# Substitutions in a minibinder against an Alkalibacterium Ig-like domain protein

An exposed β-strand edge poses a double chemical problem. Its backbone needs precisely aligned hydrogen-bond partners, while the side chains around it present a mixture of charged, polar and nonpolar groups. A 67-residue minibinder was modelled against such a site on a bacterial Ig-like domain-containing protein from Alkalibacterium. All structures and binding outcomes described here were computed, and none was measured.

Target sequence: MIRPILFFMTVMLLSGCSAMSEEPVPHNMISDEDVVEETIIFSFTDTNRFNKTDLDLGIPKLQLMNGTFRELNTDFSLKVEYYDDGWQEIDTIDYYVKNYPYSLQREENLTYSLFTDHFDQPLASGRYRITLDYALLNERDDQEEDYTIGAVFWLNN

Starting binder sequence: MEKWIIIEDEDGEVVNEIWQYFESEKAAKRFALAVGKFILGSDGDYDLDDLTLRYDGDEVIVKPKAN

In the starting model, the binder's second strand paired with the target backbone at N48, V152, G150 and I30. Its helix lay across the target from S31 to I41 and reached M65. Each mutant was made from, and compared with, the best design so far, called the baseline. All substitutions refer to the binder.

## The pairing strand and its neighbours

The first mutant was E17L/F22H/A34R/V35P. Binder E17 had formed a salt bridge with target R49, hydrogen-bonded to W154, and met V152 through both backbone and side chain. Binder F22, A34 and V35 had rested on target I30, T39 and I41, respectively. The mutant was flagged as probably binding more loosely than the baseline, and could not be placed reliably on the target. Loss of the carboxylate and a proline within the helix were both plausible causes.

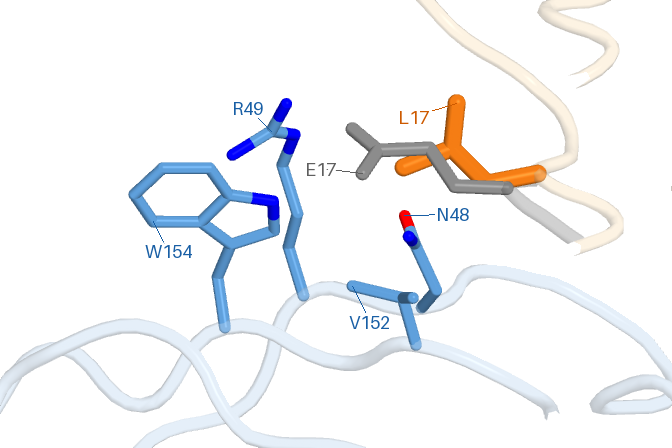
E17L overlaid on the baseline pose near target N48, R49, V152 and W154, with the old side chain in gray, the new one in orange and target residues in blue. Only one of the repeated predictions is pictured each time, with dashes for its possible hydrogen bonds; the description keeps to bonds found in a majority of the models.

E17K/I18F/S24I/R30Q changed the same glutamate, together with binder I18, which had touched target S43 and I149. Binder S24 had hydrogen-bonded to target D32, and binder R30 to the D32 backbone while lying against V36. Predicted binding was lower, with no dependable pose. Lysine may have been repelled by target R49, and isoleucine could not replace the serine hydroxyl, but these effects were not separated.

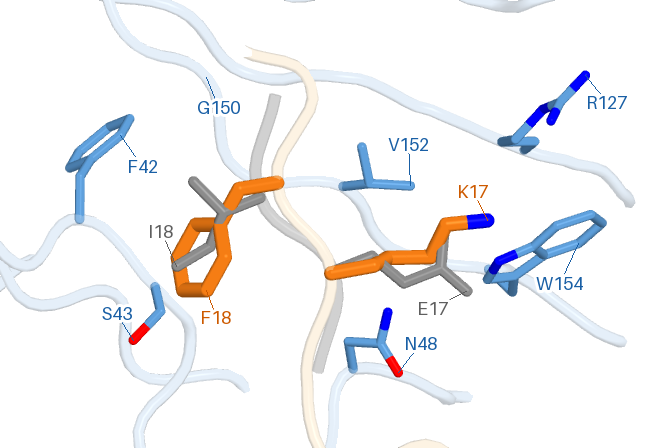
E17K and I18F overlaid on the baseline pose near target F42, S43, V152 and W154.

W19F was made alone. The binder's tryptophan had covered target R129, T131, T148, I149 and G150, and had paired with the G150 backbone. The substitution was predicted to be a setback, and the binding mode became uncertain. In this sequence, the interface may have depended on the broad surface of the indole.

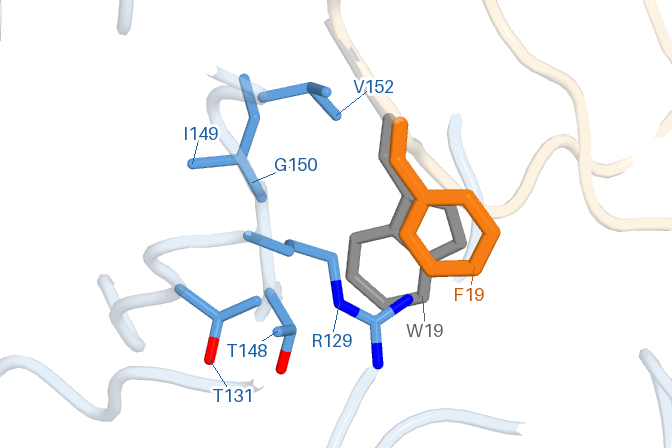
W19F overlaid on the baseline pose near target R129, T131, T148, I149 and G150.

E17M isolated the position that had engaged target R49, V152 and W154. It was judged a loss for computed binding, and no well-defined complex emerged. Methionine has a similar reach to glutamate but no charge, which suggested that length alone was insufficient.

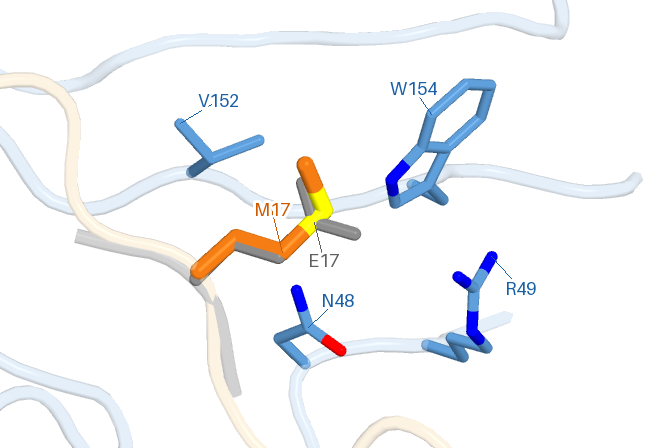
E17M overlaid on the baseline pose near target N48, R49, V152 and W154.

## The helix face and flanking contacts

E2L/E23S/A34K/F38K was spread across the interface. Binder E2 had formed a salt bridge with target R129, and binder E23 had paired with the I30 backbone and touched S31. Binder A34 had sat on target T39, and F38 on I41 and M65. Relative to the baseline, the mutant weakened the predicted association and left the pose unresolved. Lysine may have suited the nonpolar I41/M65 surface poorly, although any of the substitutions could have contributed.

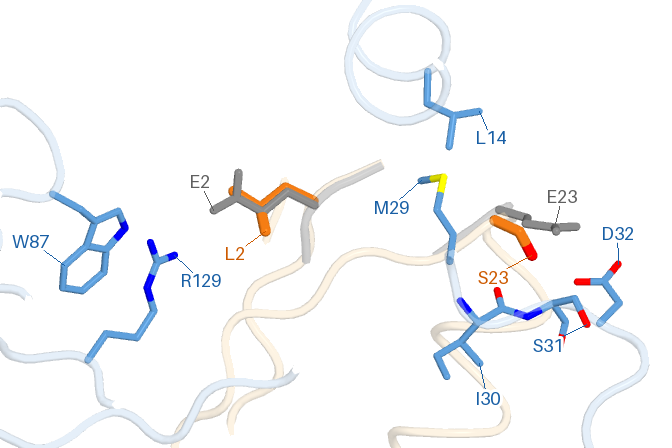
E23S and E2L overlaid on the baseline pose near target I30, S31, W87 and R129.

E17Q/I18K/A27K/L48V altered the two strand residues facing target R49 and S43. It also replaced binder A27, which had lain against target S31 and made a backbone hydrogen bond to D32, and binder L48, which had no persistent contact. The mutant probably bound less tightly, according to a prediction that gave no reliable placement. Glutamine cannot form a salt bridge, and lysine may have crowded the space that alanine had occupied.

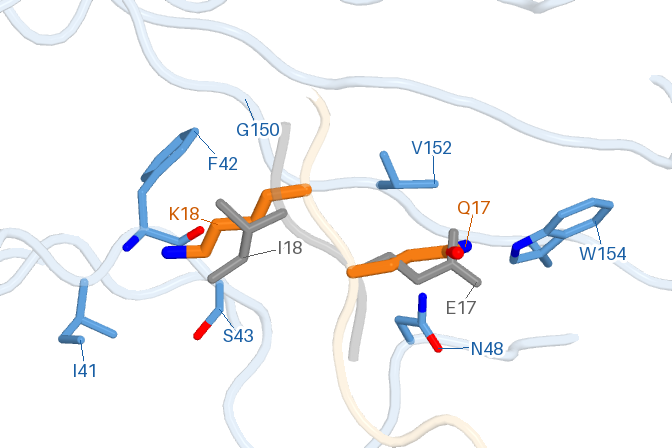
E17Q and I18K overlaid on the baseline pose near target F42, S43, V152 and W154.

V35R replaced only the helix residue that had rested on target I41. Computed binding fell, and the binder's position was poorly determined. A long, charged side chain was probably difficult to accommodate against isoleucine.

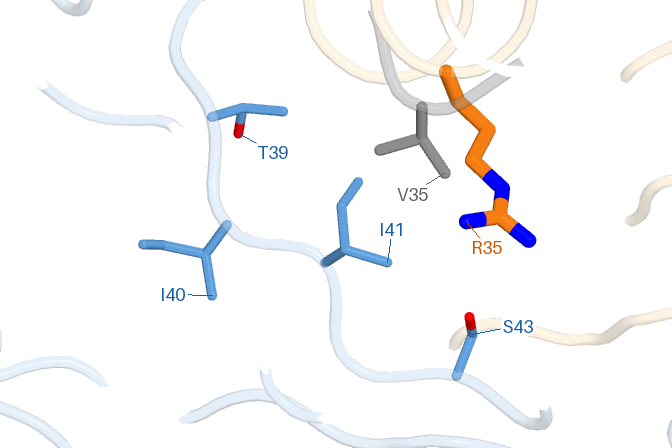
V35R overlaid on the baseline pose near target T39, I40, I41 and S43.

I18N/F22I/A27F/F38M changed four nonpolar binder residues, which had contacted target S43/I149, I30, S31 and I41/M65, respectively. This was likely a setback for predicted binding, again without a trustworthy pose. A phenyl ring may have been too bulky at position 27, but that cost could not be distinguished from altered packing elsewhere.

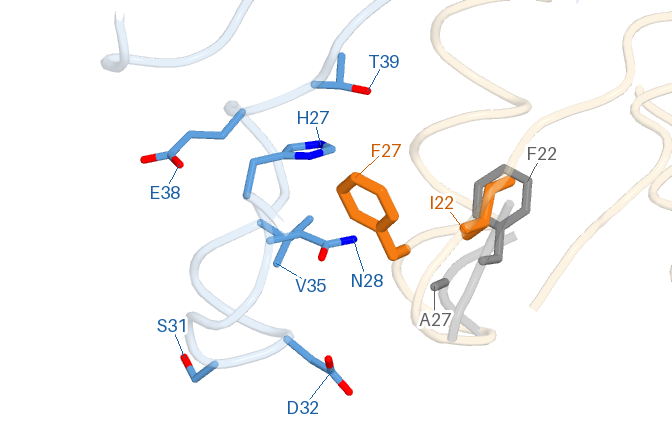
A27F and F22I near target S31, D32, V35 and T39.

E17W/E23D/F38H/I39E replaced the binder's partners for target R49, I30/S31 and I41/M65, along with binder I39, which had only grazed target S43. The prediction amounted to a loss for binding, with no settled orientation. The missing salt bridge at position 17 and a more polar helix face were possible explanations.

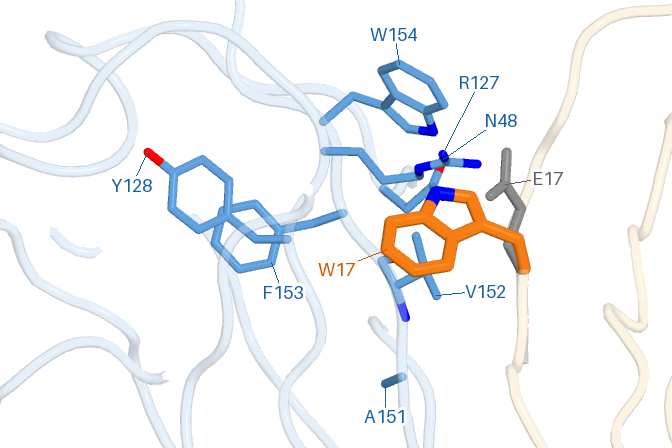
E17W overlaid on the baseline pose near target N48, R127, V152 and W154.

## The arginine-facing positions and the start of the helix

E17I put a β-branched residue, a type that generally favors strands, in place of the glutamate beside target R49 and W154. It weakened the modelled association, and no convincing complex was obtained. Together with E17M, this implied that hydrophobic packing could not replace the carboxylate's polar interactions.

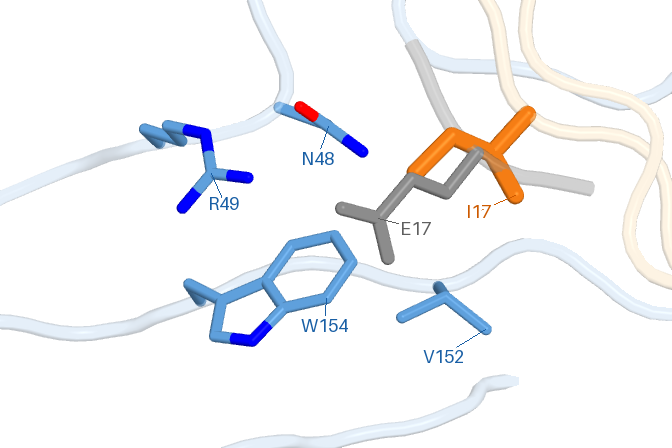
E17I near target N48, R49, V152 and W154.

E2N removed the binder charge that had paired with target R129. The mutant was flagged as probably looser in predicted binding, and its pose was uncertain. The salt bridge may have helped to hold the starting sequence in place, with asparagine supplying no alternative.

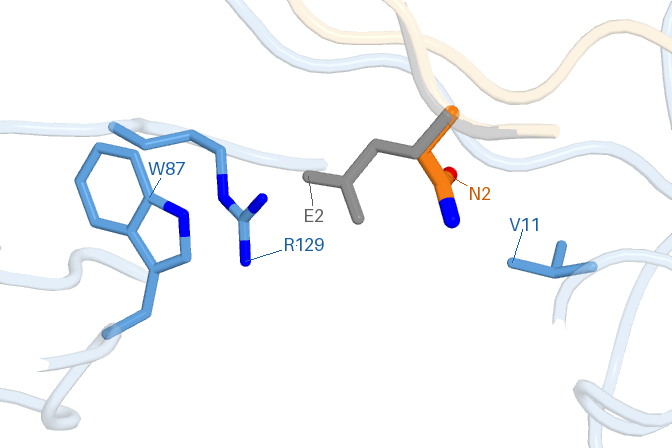
E2N overlaid on the baseline pose near target V11, W87 and R129.

E2K/Q20N/R30V/F31Y reversed that same charge. Binder Q20 had touched target I30 and I149 and hydrogen-bonded to the T148 backbone. Binder R30 had engaged target D32 and V36, and F31 had rested on T39. Predicted binding was much higher, and this mutant became the baseline.

Binder K2 formed a salt bridge with target E23 despite lying near the like charge of R129, so an acid was not obligatory at position 2. Binder N20 kept only the contact with target I149, while binder V30 lay against target V35 and V36. Binder Y31 touched target I30, V35 and T39 and hydrogen-bonded to the I40 backbone. Elsewhere, binder W19, Y21 and F38 gained contacts with target P24, T148 and Q63, respectively. Better nonpolar packing and the tyrosine hydroxyl may have seated the helix more firmly, but no single substitution could be credited.

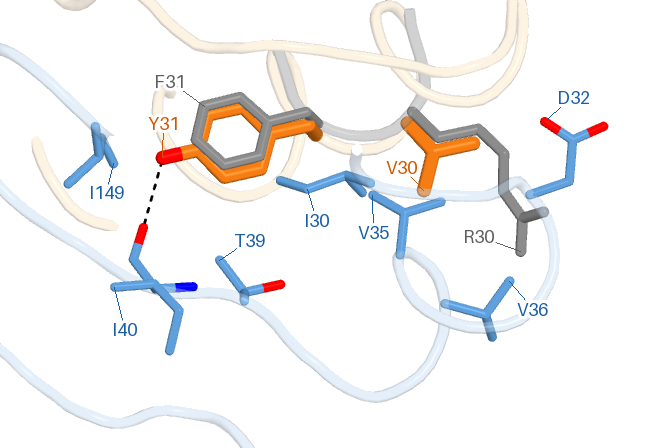
F31Y and R30V near target I30, V35, V36, T39 and I40.

## The middle of the strand and the adjoining loop

W19F was then made in the new baseline, where the binder's tryptophan had touched target P24, R129, T131, T148 and G150. This time it was predicted to be an improvement, and it was carried forward. Binder F19 retained target R129 and G150, including the backbone pairing. Binder K2 gained packing against target E23, and binder Y21 exchanged a hydrogen bond to the target P24 backbone for one to E23. The smaller ring may have let this target loop settle differently once the neighbouring substitutions were present. Its opposite effects in the two backgrounds indicated that the preferred ring depended on context.

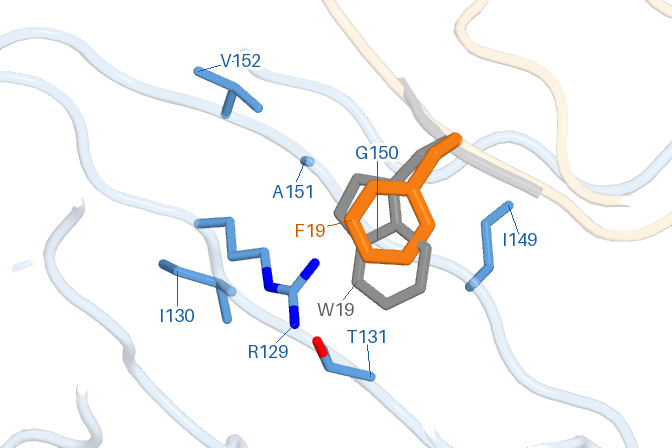
W19F near target R129, T131, G150 and V152.

In I18M/V35A/S42Q/R54E, binder I18 had touched target S43 and A151, and binder V35 had touched I41. Binder S42 and R54 had made no lasting contact. The mutant was judged a gain for computed binding and became the baseline. Binder M18 lay against target F42 and S43, and binder E17 added a hydrogen bond to target N48. Binder A35 only brushed target T39 and I41, Q42 only brushed T45 and Q63, and E54 made no steady contact. Flexible methionine may have fitted the surface better, although its contribution was not isolated.

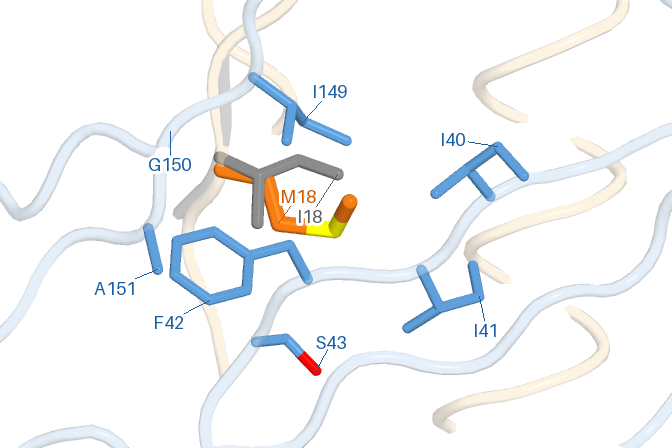
I18M near target F42, S43, I149 and A151.

S24T added a methyl group to the binder loop residue that had hydrogen-bonded to target D32. It greatly weakened the predicted association. Threonine kept the hydrogen bond and added packing against D32, while the distant bond between binder E17 and target N48 disappeared. These small changes did not explain so large an effect. Branching, also present in the earlier S24I, may have been awkward just ahead of the helix.

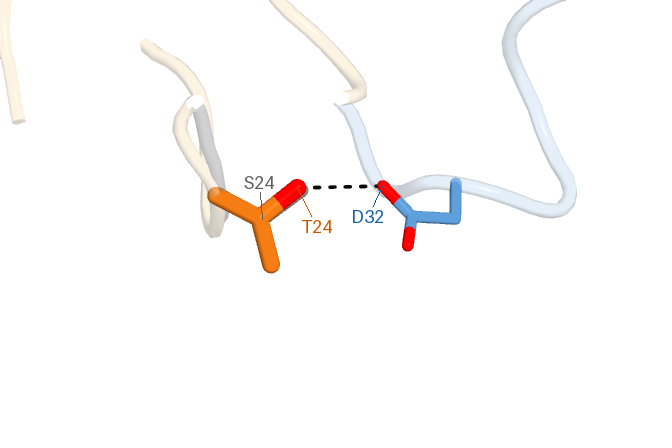
S24T beside target D32.

In N16M/F19G/V30E/Q42L, binder N16 had hydrogen-bonded to the target F44 backbone, and F19 had covered R129 and G150. Binder V30 had rested on target V35, and binder Q42 had lightly touched T45 and Q63. The mutant was flagged as probably far looser in predicted binding, and could not be positioned with confidence. Glycine removed the ring and may have loosened the strand, while glutamate brought charge to a nonpolar contact. Their separate costs remained unknown.

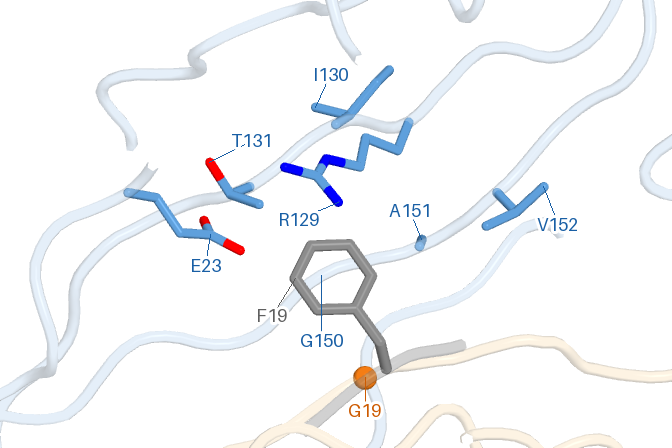
F19G near target R129, T131, G150 and V152.

## The whole interface

The best design carried E2K/I18M/W19F/Q20N/R30V/F31Y/V35A/S42Q/R54E. It was predicted to bind far better than the starting design, through a confidently modelled interface.

Final binder sequence: MKKWIIIEDEDGEVVNEMFNYFESEKAAKVYALAAGKFILGQDGDYDLDDLTLEYDGDEVIVKPKAN

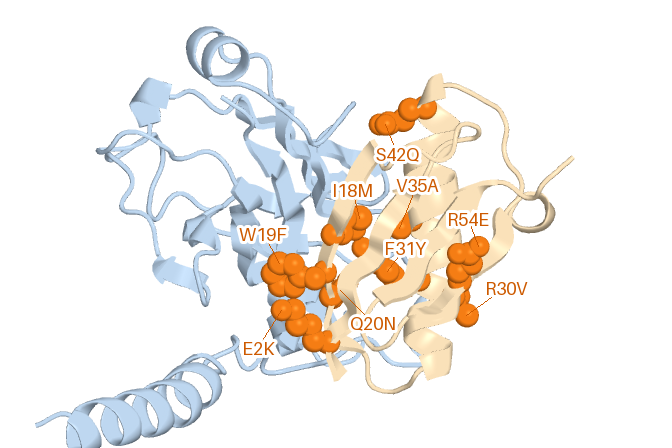
The final complex, with the target in pale blue, the binder in pale orange and side chains that differ from the start as orange spheres.

The predictions favored a binder that paired its backbone with target N48, V152, G150 and I30 through positions 15, 17, 19, 21 and 23. They favored glutamate at binder position 17, facing target N48, R49 and W154, and an aromatic ring at 19, with phenylalanine preferred only in the later background. Serine at 24 suited target D32. The best design also had methionine at 18 against target F42, and lysine at 2 beside target E23, although both arrived with other substitutions.

On the helix, the favored arrangement placed valine at 30 against target V35, tyrosine at 31 toward the I40 backbone, and phenylalanine at 38 over I41 and M65, with small residues at 27, 34 and 35. Most of these preferences rested on combined substitutions. The clearest changes to avoid, each predicted to be harmful on its own, were methionine or isoleucine at 17, arginine at 35, threonine at 24 and, in the starting sequence, asparagine at 2 or phenylalanine at 19.